Client: What is the starting design, and how does it sit on its target?
The target, a peptidyl-prolyl cis-trans isomerase from Diacronema lutheri: MGSSFKVEMLVQIDEATQVPLILEVHPEWAPRGAARFRELVEAGYYDGCRFHRVVPNFMAQVGICGDPTLYAQWSSKRIEDDEPEQTNARGTVTFATSGPNARTCQVFFNLADNAFLDSQGFAPFAVVLGGGMADVVERIYDGYGEGAPKGRGPEQGRIKAEGDAYLASFPRLSYIAHAKALAA
The starting nanobody: QVQLQESGGGLVQAGGSLRLSCAASGNTFSNYAMGWYRQAPGKERELVASIISEPIIYYADSVKGRFTISRDNAKNTVYLQMNSLKPEDTAVYYCAAMSIPRVFYSSWGVEDYDYWGQGTQVTVSS

A model of the two together, with the target as the first chain:
Amino acid sequence: MGSSFKVEMLVQIDEATQVPLILEVHPEWAPRGAARFRELVEAGYYDGCRFHRVVPNFMAQVGICGDPTLYAQWSSKRIEDDEPEQTNARGTVTFATSGPNARTCQVFFNLADNAFLDSQGFAPFAVVLGGGMADVVERIYDGYGEGAPKGRGPEQGRIKAEGDAYLASFPRLSYIAHAKALAA
Amino acid sequence: QVQLQESGGGLVQAGGSLRLSCAASGNTFSNYAMGWYRQAPGKERELVASIISEPIIYYADSVKGRFTISRDNAKNTVYLQMNSLKPEDTAVYYCAAMSIPRVFYSSWGVEDYDYWGQGTQVTVSS
């Protein structure tokens, strides 16, 4: 296991506003998730990814990229579960999963204390540092809410199939402009 | 392996109220997000309300302010309190369960739910 390391995400809140967000990644919390996250960051995978689903008082979700071919490549690469070592507290970052050993490339930021997730196999691997929750994460555009049909946001299946062409209909989505691991 | 049983449907005059219940048996109820759907004749089944964990609740625009979803994990039951009922609320109402992990990959479509009840008829007369 590597030591903790930092990742900078340049978050494009809206057309005029880009703000840096610093994550501290903790391999000791979730070694498989942390390793996959590093791999995705170093491949440039998150660059351009929209926060396609933001549910107030729950979470902000990101990681379905705008290139369907690239998404299919990464979403086919499942990793084995980590044992949860940290609770899904506000400010932690966790891979989405659809069940056992099904984590691939989507992550979410906990906007509230979501401890009910701890027993469901959700293992946080990172935490937002400093004032990043107030300065960045809570400013992520949430006006679309849930994906259609429940809300006004993009349907995940159409993002996966149509990518940027479909996402052009959702111009207010905040997105990750660039993500990189920071030197120690 | 969850079995769902709705109750509380019936005939009510416009402006009236009904309370639907959905009792769950089988696996741990708290591991599921719960939803109420309805289907009117000739129409597709549509989401009415859903609950992941309190306070994480959603209502369709057509029922917001009139309907209230709640859950009691100790009783393995989800409820739908329906007030100010209108003739257009007439439908078969279904209870549904989706595993909580699936929520992160779901658009809350009918195909995302693993378990469904038999349905209970609600008829609102004008």

Consultant: All structures and binding effects here come from calculation, not experiment. Numbering runs sequentially along each chain.

The binder's CDR3 places F104 in a hydrophobic pocket lined by target F58, M59, A96, F108, L117 and F122, while its backbone hydrogen-bonds to target Q61 and Q156. Next door, Y105 lies along the target's A96–S98 loop. In CDR2, I52 and I56 rest against target F58 and F116, and binder L47, Y58 and W108 gather around target K150.

Client: What happens in the first round, with F104L and Y105F in CDR3?

Consultant: The pair is predicted to bind much more weakly, so the starting design remains the baseline. Of the pocket's lining, L104 keeps only target F58, and its backbone bond moves to target R53. F105 spreads toward target F108 and F122. Leucine probably fills the pocket poorly, though the mutations are not separated.

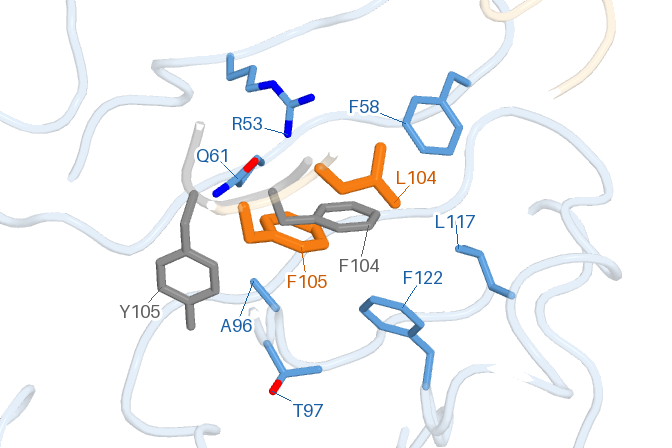
F104L and Y105F near target R53, F58, A96 and F122, with old side chains gray, new ones orange and target residues blue. Throughout, dashed lines are the polar contacts of just the one model drawn; some don't hold up in repeat predictions, and the text doesn't count them.

Client: What about Y58N in CDR2 with S107Y in CDR3?

Consultant: The predicted effect is strongly negative. Binder Y58 lies against target K150, and S107 grazes the target's G147–K150 loop. The variant has no reliable placement, so losing one ring and crowding in another are both only possible causes.

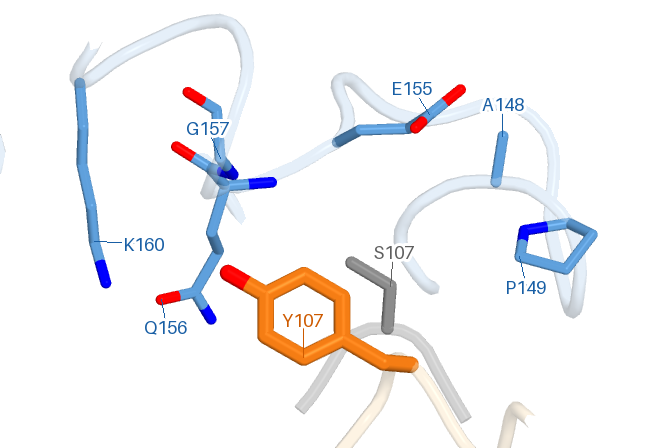
S107Y, overlaid on the baseline pose, near target A148, P149 and Q156.

Client: And S53R in CDR2 with R102P in CDR3?

Consultant: They are heavily disfavored by the calculation. Binder S53 touches target F116, while R102 has no lasting contact. Arginine might crowd that spot, or proline might distort CDR3, but the model finds no convincing complex to inspect.

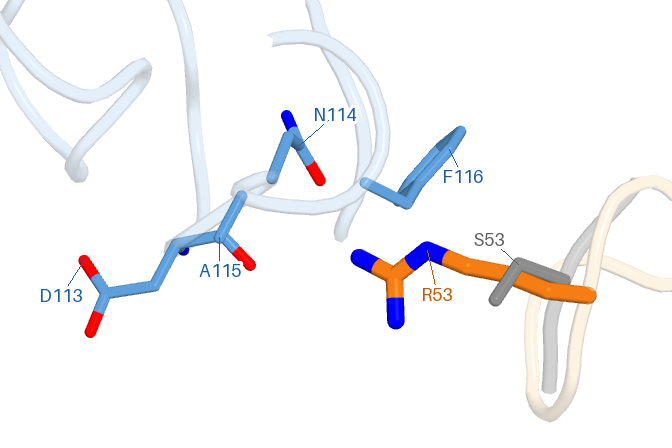
S53R, overlaid on the baseline pose, near target D113, N114 and F116.

Client: How do P101I, R102G and S106Y fare, all in CDR3?

Consultant: Predicted binding is far weaker. Of these binder residues, only P101 holds a steady contact, against target S98 and F122. Removing a proline and adding a glycine may loosen the loop that presents F104, although the variant's position is too uncertain to tell.

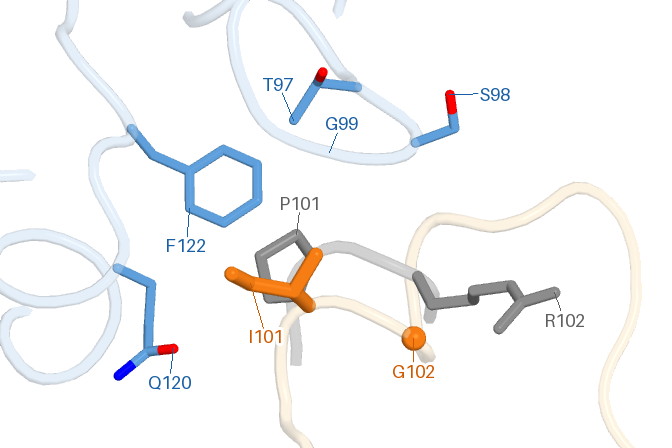
P101I and R102G near target S98, Q120 and F122.

Client: What of S50W and Y58D in CDR2, with I100Q in CDR3?

Consultant: The calculation strongly disfavors them. In the baseline, S50 brushes target K150, Y58 rests on it, and I100 meets target F116 and Q120. The variant gives up nonpolar surface at both sites and adds bulk at 50, but without a dependable pose no single cause emerges.

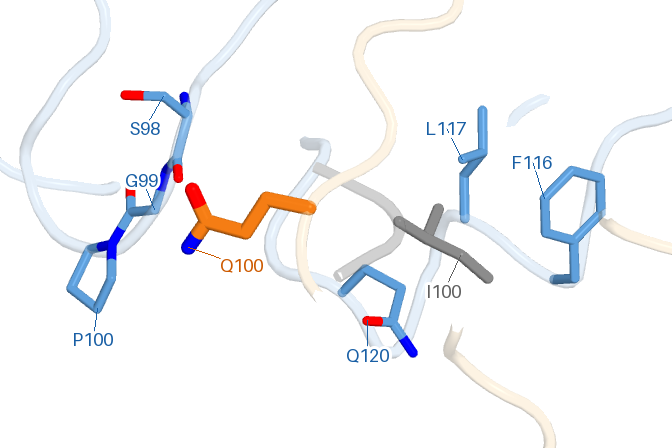
I100Q, overlaid on the baseline pose, near target F116, L117 and Q120.

Client: What do I56V in CDR2 and F104G in CDR3 do?

Consultant: Their predicted effect is large and negative. Valine shortens a side chain lying on target F58 and F116, and glycine removes the ring that fills the pocket. No clear binding mode remains, and the missing ring is the likelier reason.

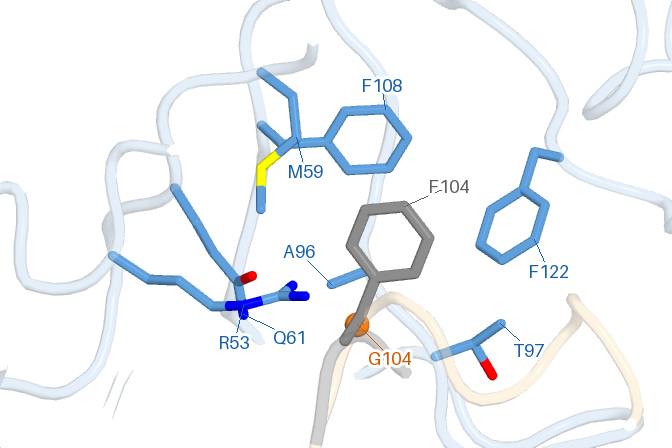
F104G near target M59, A96, F108 and F122.

Client: And W108Q alone, in CDR3?

Consultant: It is predicted to bind more tightly and becomes the baseline. Tryptophan simply leans on target K150, whereas glutamine keeps that contact and hydrogen-bonds to target E146 and K150. An amide suits these charged neighbors, though shedding the bulky ring may matter as much as the new bonds.

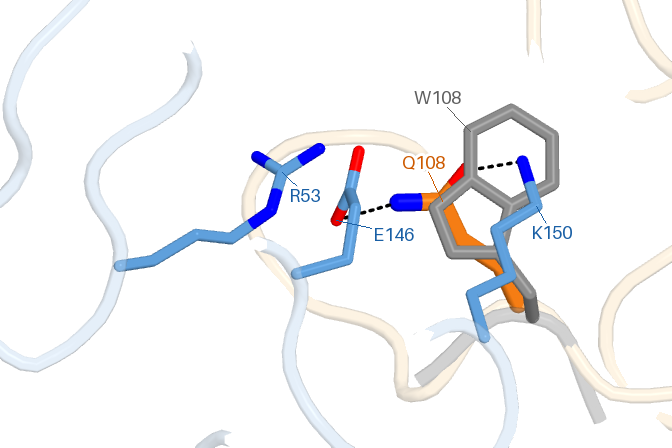
W108Q near target R53, E146 and K150.

Client: What comes of Y58N in CDR2 with F104P and Y105R in CDR3?

Consultant: This combination is predicted to bind far more weakly, and it cannot be placed with confidence. It removes the rings that meet target K150, the pocket and the A96–S98 loop, where Y105 also bonds to the A96 backbone. Proline lacks a backbone NH too, which could disturb the bonding at binder position 104.

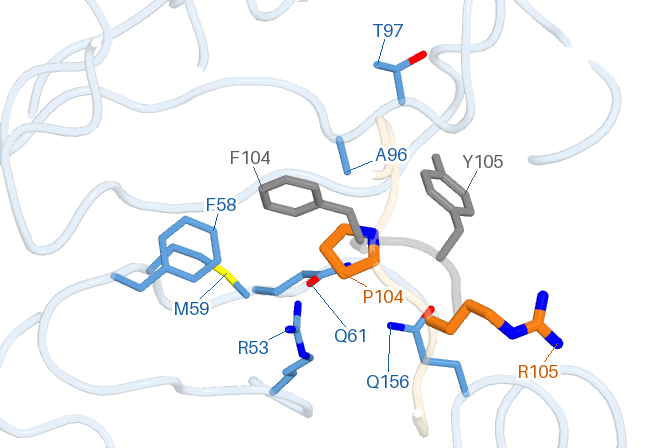
F104P and Y105R, overlaid on the baseline pose, near target F58, Q61, A96 and Q156.

Client: How about I52L and P55R, both in CDR2?

Consultant: The calculation favors them, and both join the baseline. L52 covers target F58 and F116 just as isoleucine does. P55 has no steady partner, but the longer R55 hydrogen-bonds to target N114 and the backbones of target N57 and D113. Arginine's reach and hydrogen-bond donors plausibly explain the gain, although it is not tried alone.

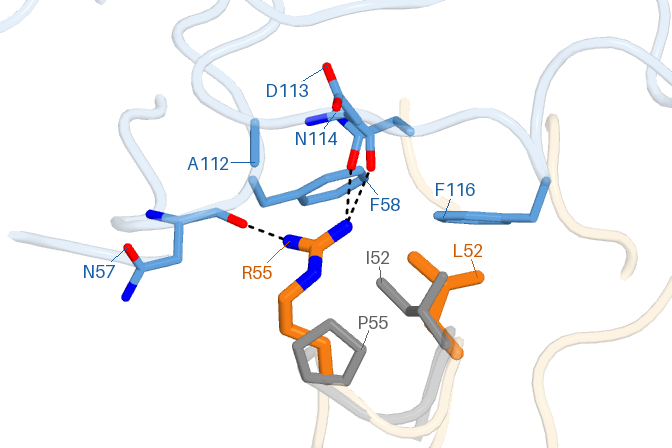
I52L and P55R near target N57, F58, D113, N114 and F116.

Client: What about V103S with Y105F, in CDR3?

Consultant: The predicted effect is negative, so neither is kept. Binder V103 makes a backbone hydrogen bond to target R53, which serine only skims. F105 retains tyrosine's contacts with the target's A96–S98 loop. That points tentatively to position 103, where branched valine may hold the backbone in a bonding shape.

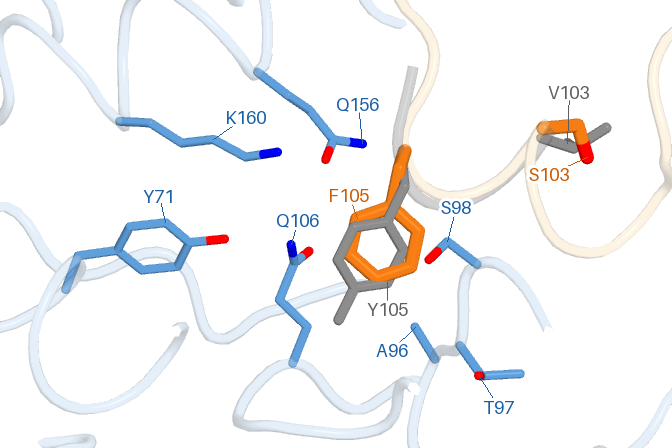
Y105F and V103S near target A96, T97, S98 and Q156.

Client: And N31F in CDR1 with Y105K in CDR3?

Consultant: They are sharply disfavored by the calculation. Phenylalanine cannot reproduce the side-chain hydrogen bonding available to N31, which bonds to target Q120. Lysine puts a flexible charge where a ring lies along target A96–S98. Either could hurt, and the modelled complex is too uncertain to choose between them.

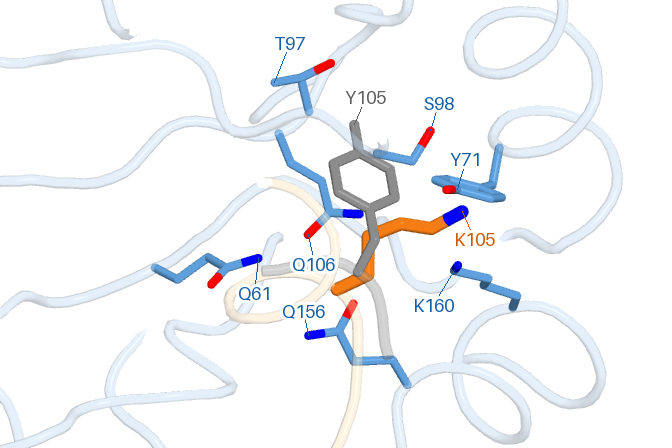
Y105K near target T97, S98 and Q106.

Client: What happens with P101R, Y105F and Q108W in CDR3?

Consultant: Predicted binding is about the same, and the baseline stands. R101 trades proline's contacts with target T97, S98 and F122 for a salt bridge to target D81 and a bond to the target Q120 backbone. F105 adds contact with target Q106, and F104 with target Q61. W108 loses glutamine's hydrogen bonds, undoing an earlier gain, so the other mutations may be compensating.

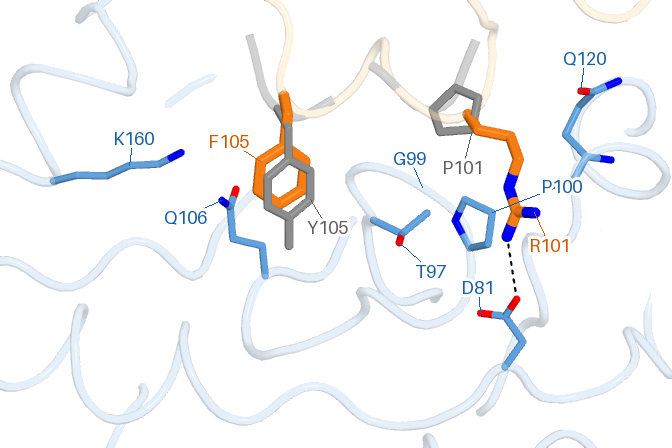
Y105F and P101R near target D81, T97, Q106 and Q120.

Client: And L52F in CDR2, with P101Q and Q108Y in CDR3?

Consultant: This variant is predicted to bind more weakly. F52 still meets target F58 and F116. Q101 leaves proline's contacts for target G99 and the Q120 backbone, with no salt bridge. Y108 stays on target K150 but bonds to target R53 instead of E146 and K150. These exchanges do not single out a cause.

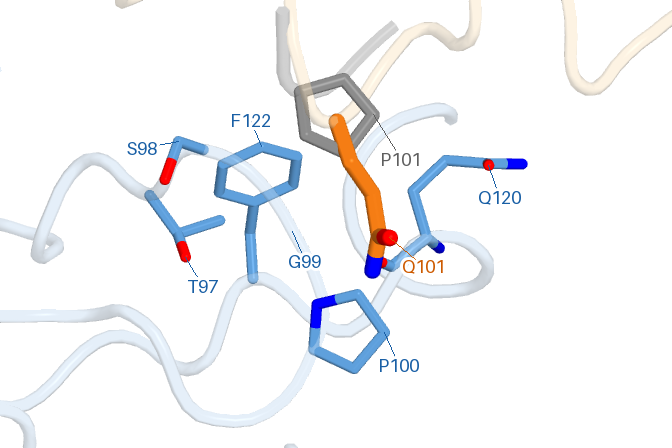
P101Q near target S98, G99, Q120 and F122.

Client: What does Y58G do by itself, in CDR2?

Consultant: Its predicted effect is negative. Tyrosine rests on target K150, and glycine makes no lasting contact. The ring probably helps by covering the lysine's long hydrocarbon stem, though glycine could also loosen the binder's backbone.

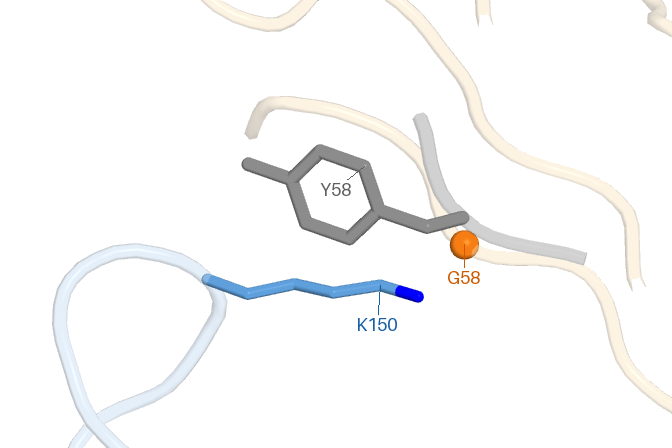
Y58G near target K150.

Client: How do F104W, Y105F and Q108G fare in CDR3?

Consultant: They are favored by the calculation, and all are carried into the baseline. W104 keeps phenylalanine's pocket contacts and backbone bonds, and also presses against target Q61. F105 stays on target A96–S98. G108 gives up glutamine's hydrogen bonds and only grazes target P149 and K150, while binder S107 gains a bond to the target A148 backbone. The larger ring may fill the pocket better, and glycine may let the loop settle, but credit belongs to the set.

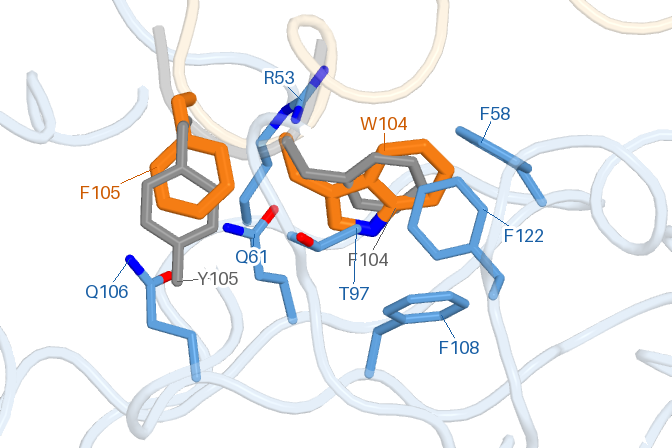
F104W and Y105F near target F58, Q61, T97, F108 and F122.

Client: And G109K, in CDR3?

Consultant: It is predicted to bind much more weakly and is not kept. G109 only brushes target P149, and the variant has no trustworthy pose, so contacts do not explain the loss. The loop may need a backbone shape that glycine adopts easily.

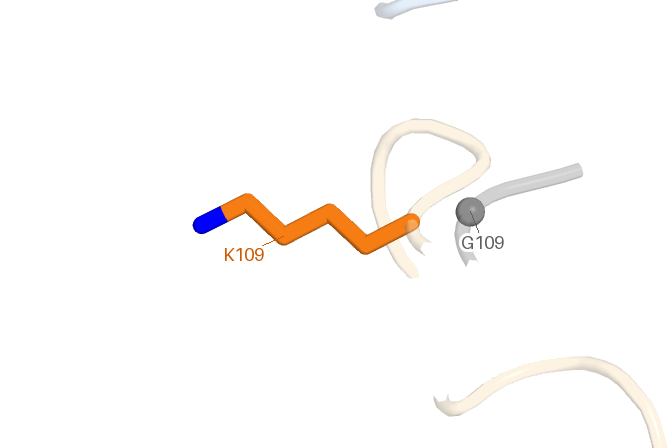
G109K overlaid on the baseline pose, with no target residue close enough to show.

Client: Which design comes out best overall?

Consultant: The one carrying I52L, P55R, F104W, Y105F and W108G relative to the start. It is predicted to bind far more tightly than the starting design, with a confidently modelled interface.
Its sequence: QVQLQESGGGLVQAGGSLRLSCAASGNTFSNYAMGWYRQAPGKERELVASILSERIIYYADSVKGRFTISRDNAKNTVYLQMNSLKPEDTAVYYCAAMSIPRVWFSSGGVEDYDYWGQGTQVTVSS

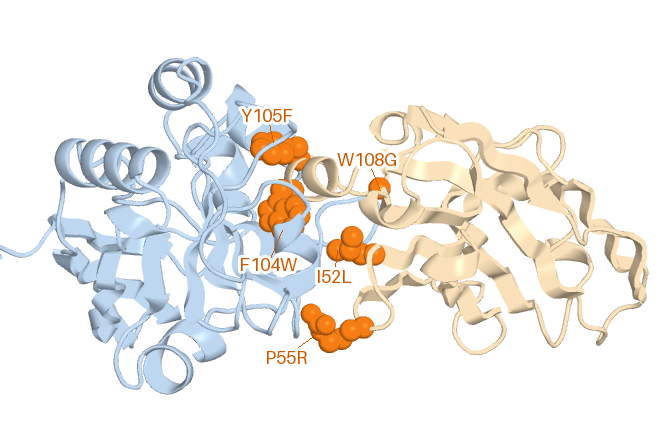
The final complex, with the target pale blue, the binder pale orange and side chains that differ from the start as orange spheres.

Client: So what does this target want from a binder?

Consultant: Above all, the predictions favor a large aromatic at binder position 104, filling the pocket around target F58, M59, F108 and F122. Beside it they favor tyrosine or phenylalanine at 105, along target A96–S98, and valine at 103, with its backbone bonded to target R53.

In CDR2, the favored designs place aliphatic side chains at 52 and 56 against target F58 and F116, arginine at 55 reaching target N57 and N114, and tyrosine at 58 over target K150. They also keep binder N31 bonded to target Q120, and have glutamine or glycine at 108.

As single mutations, stripping the ring from binder position 58 and replacing G109 with lysine are both disfavored. Smaller, nonaromatic residues at 104 and positive charges at 105 also look worth avoiding, though that evidence comes only from combined mutations.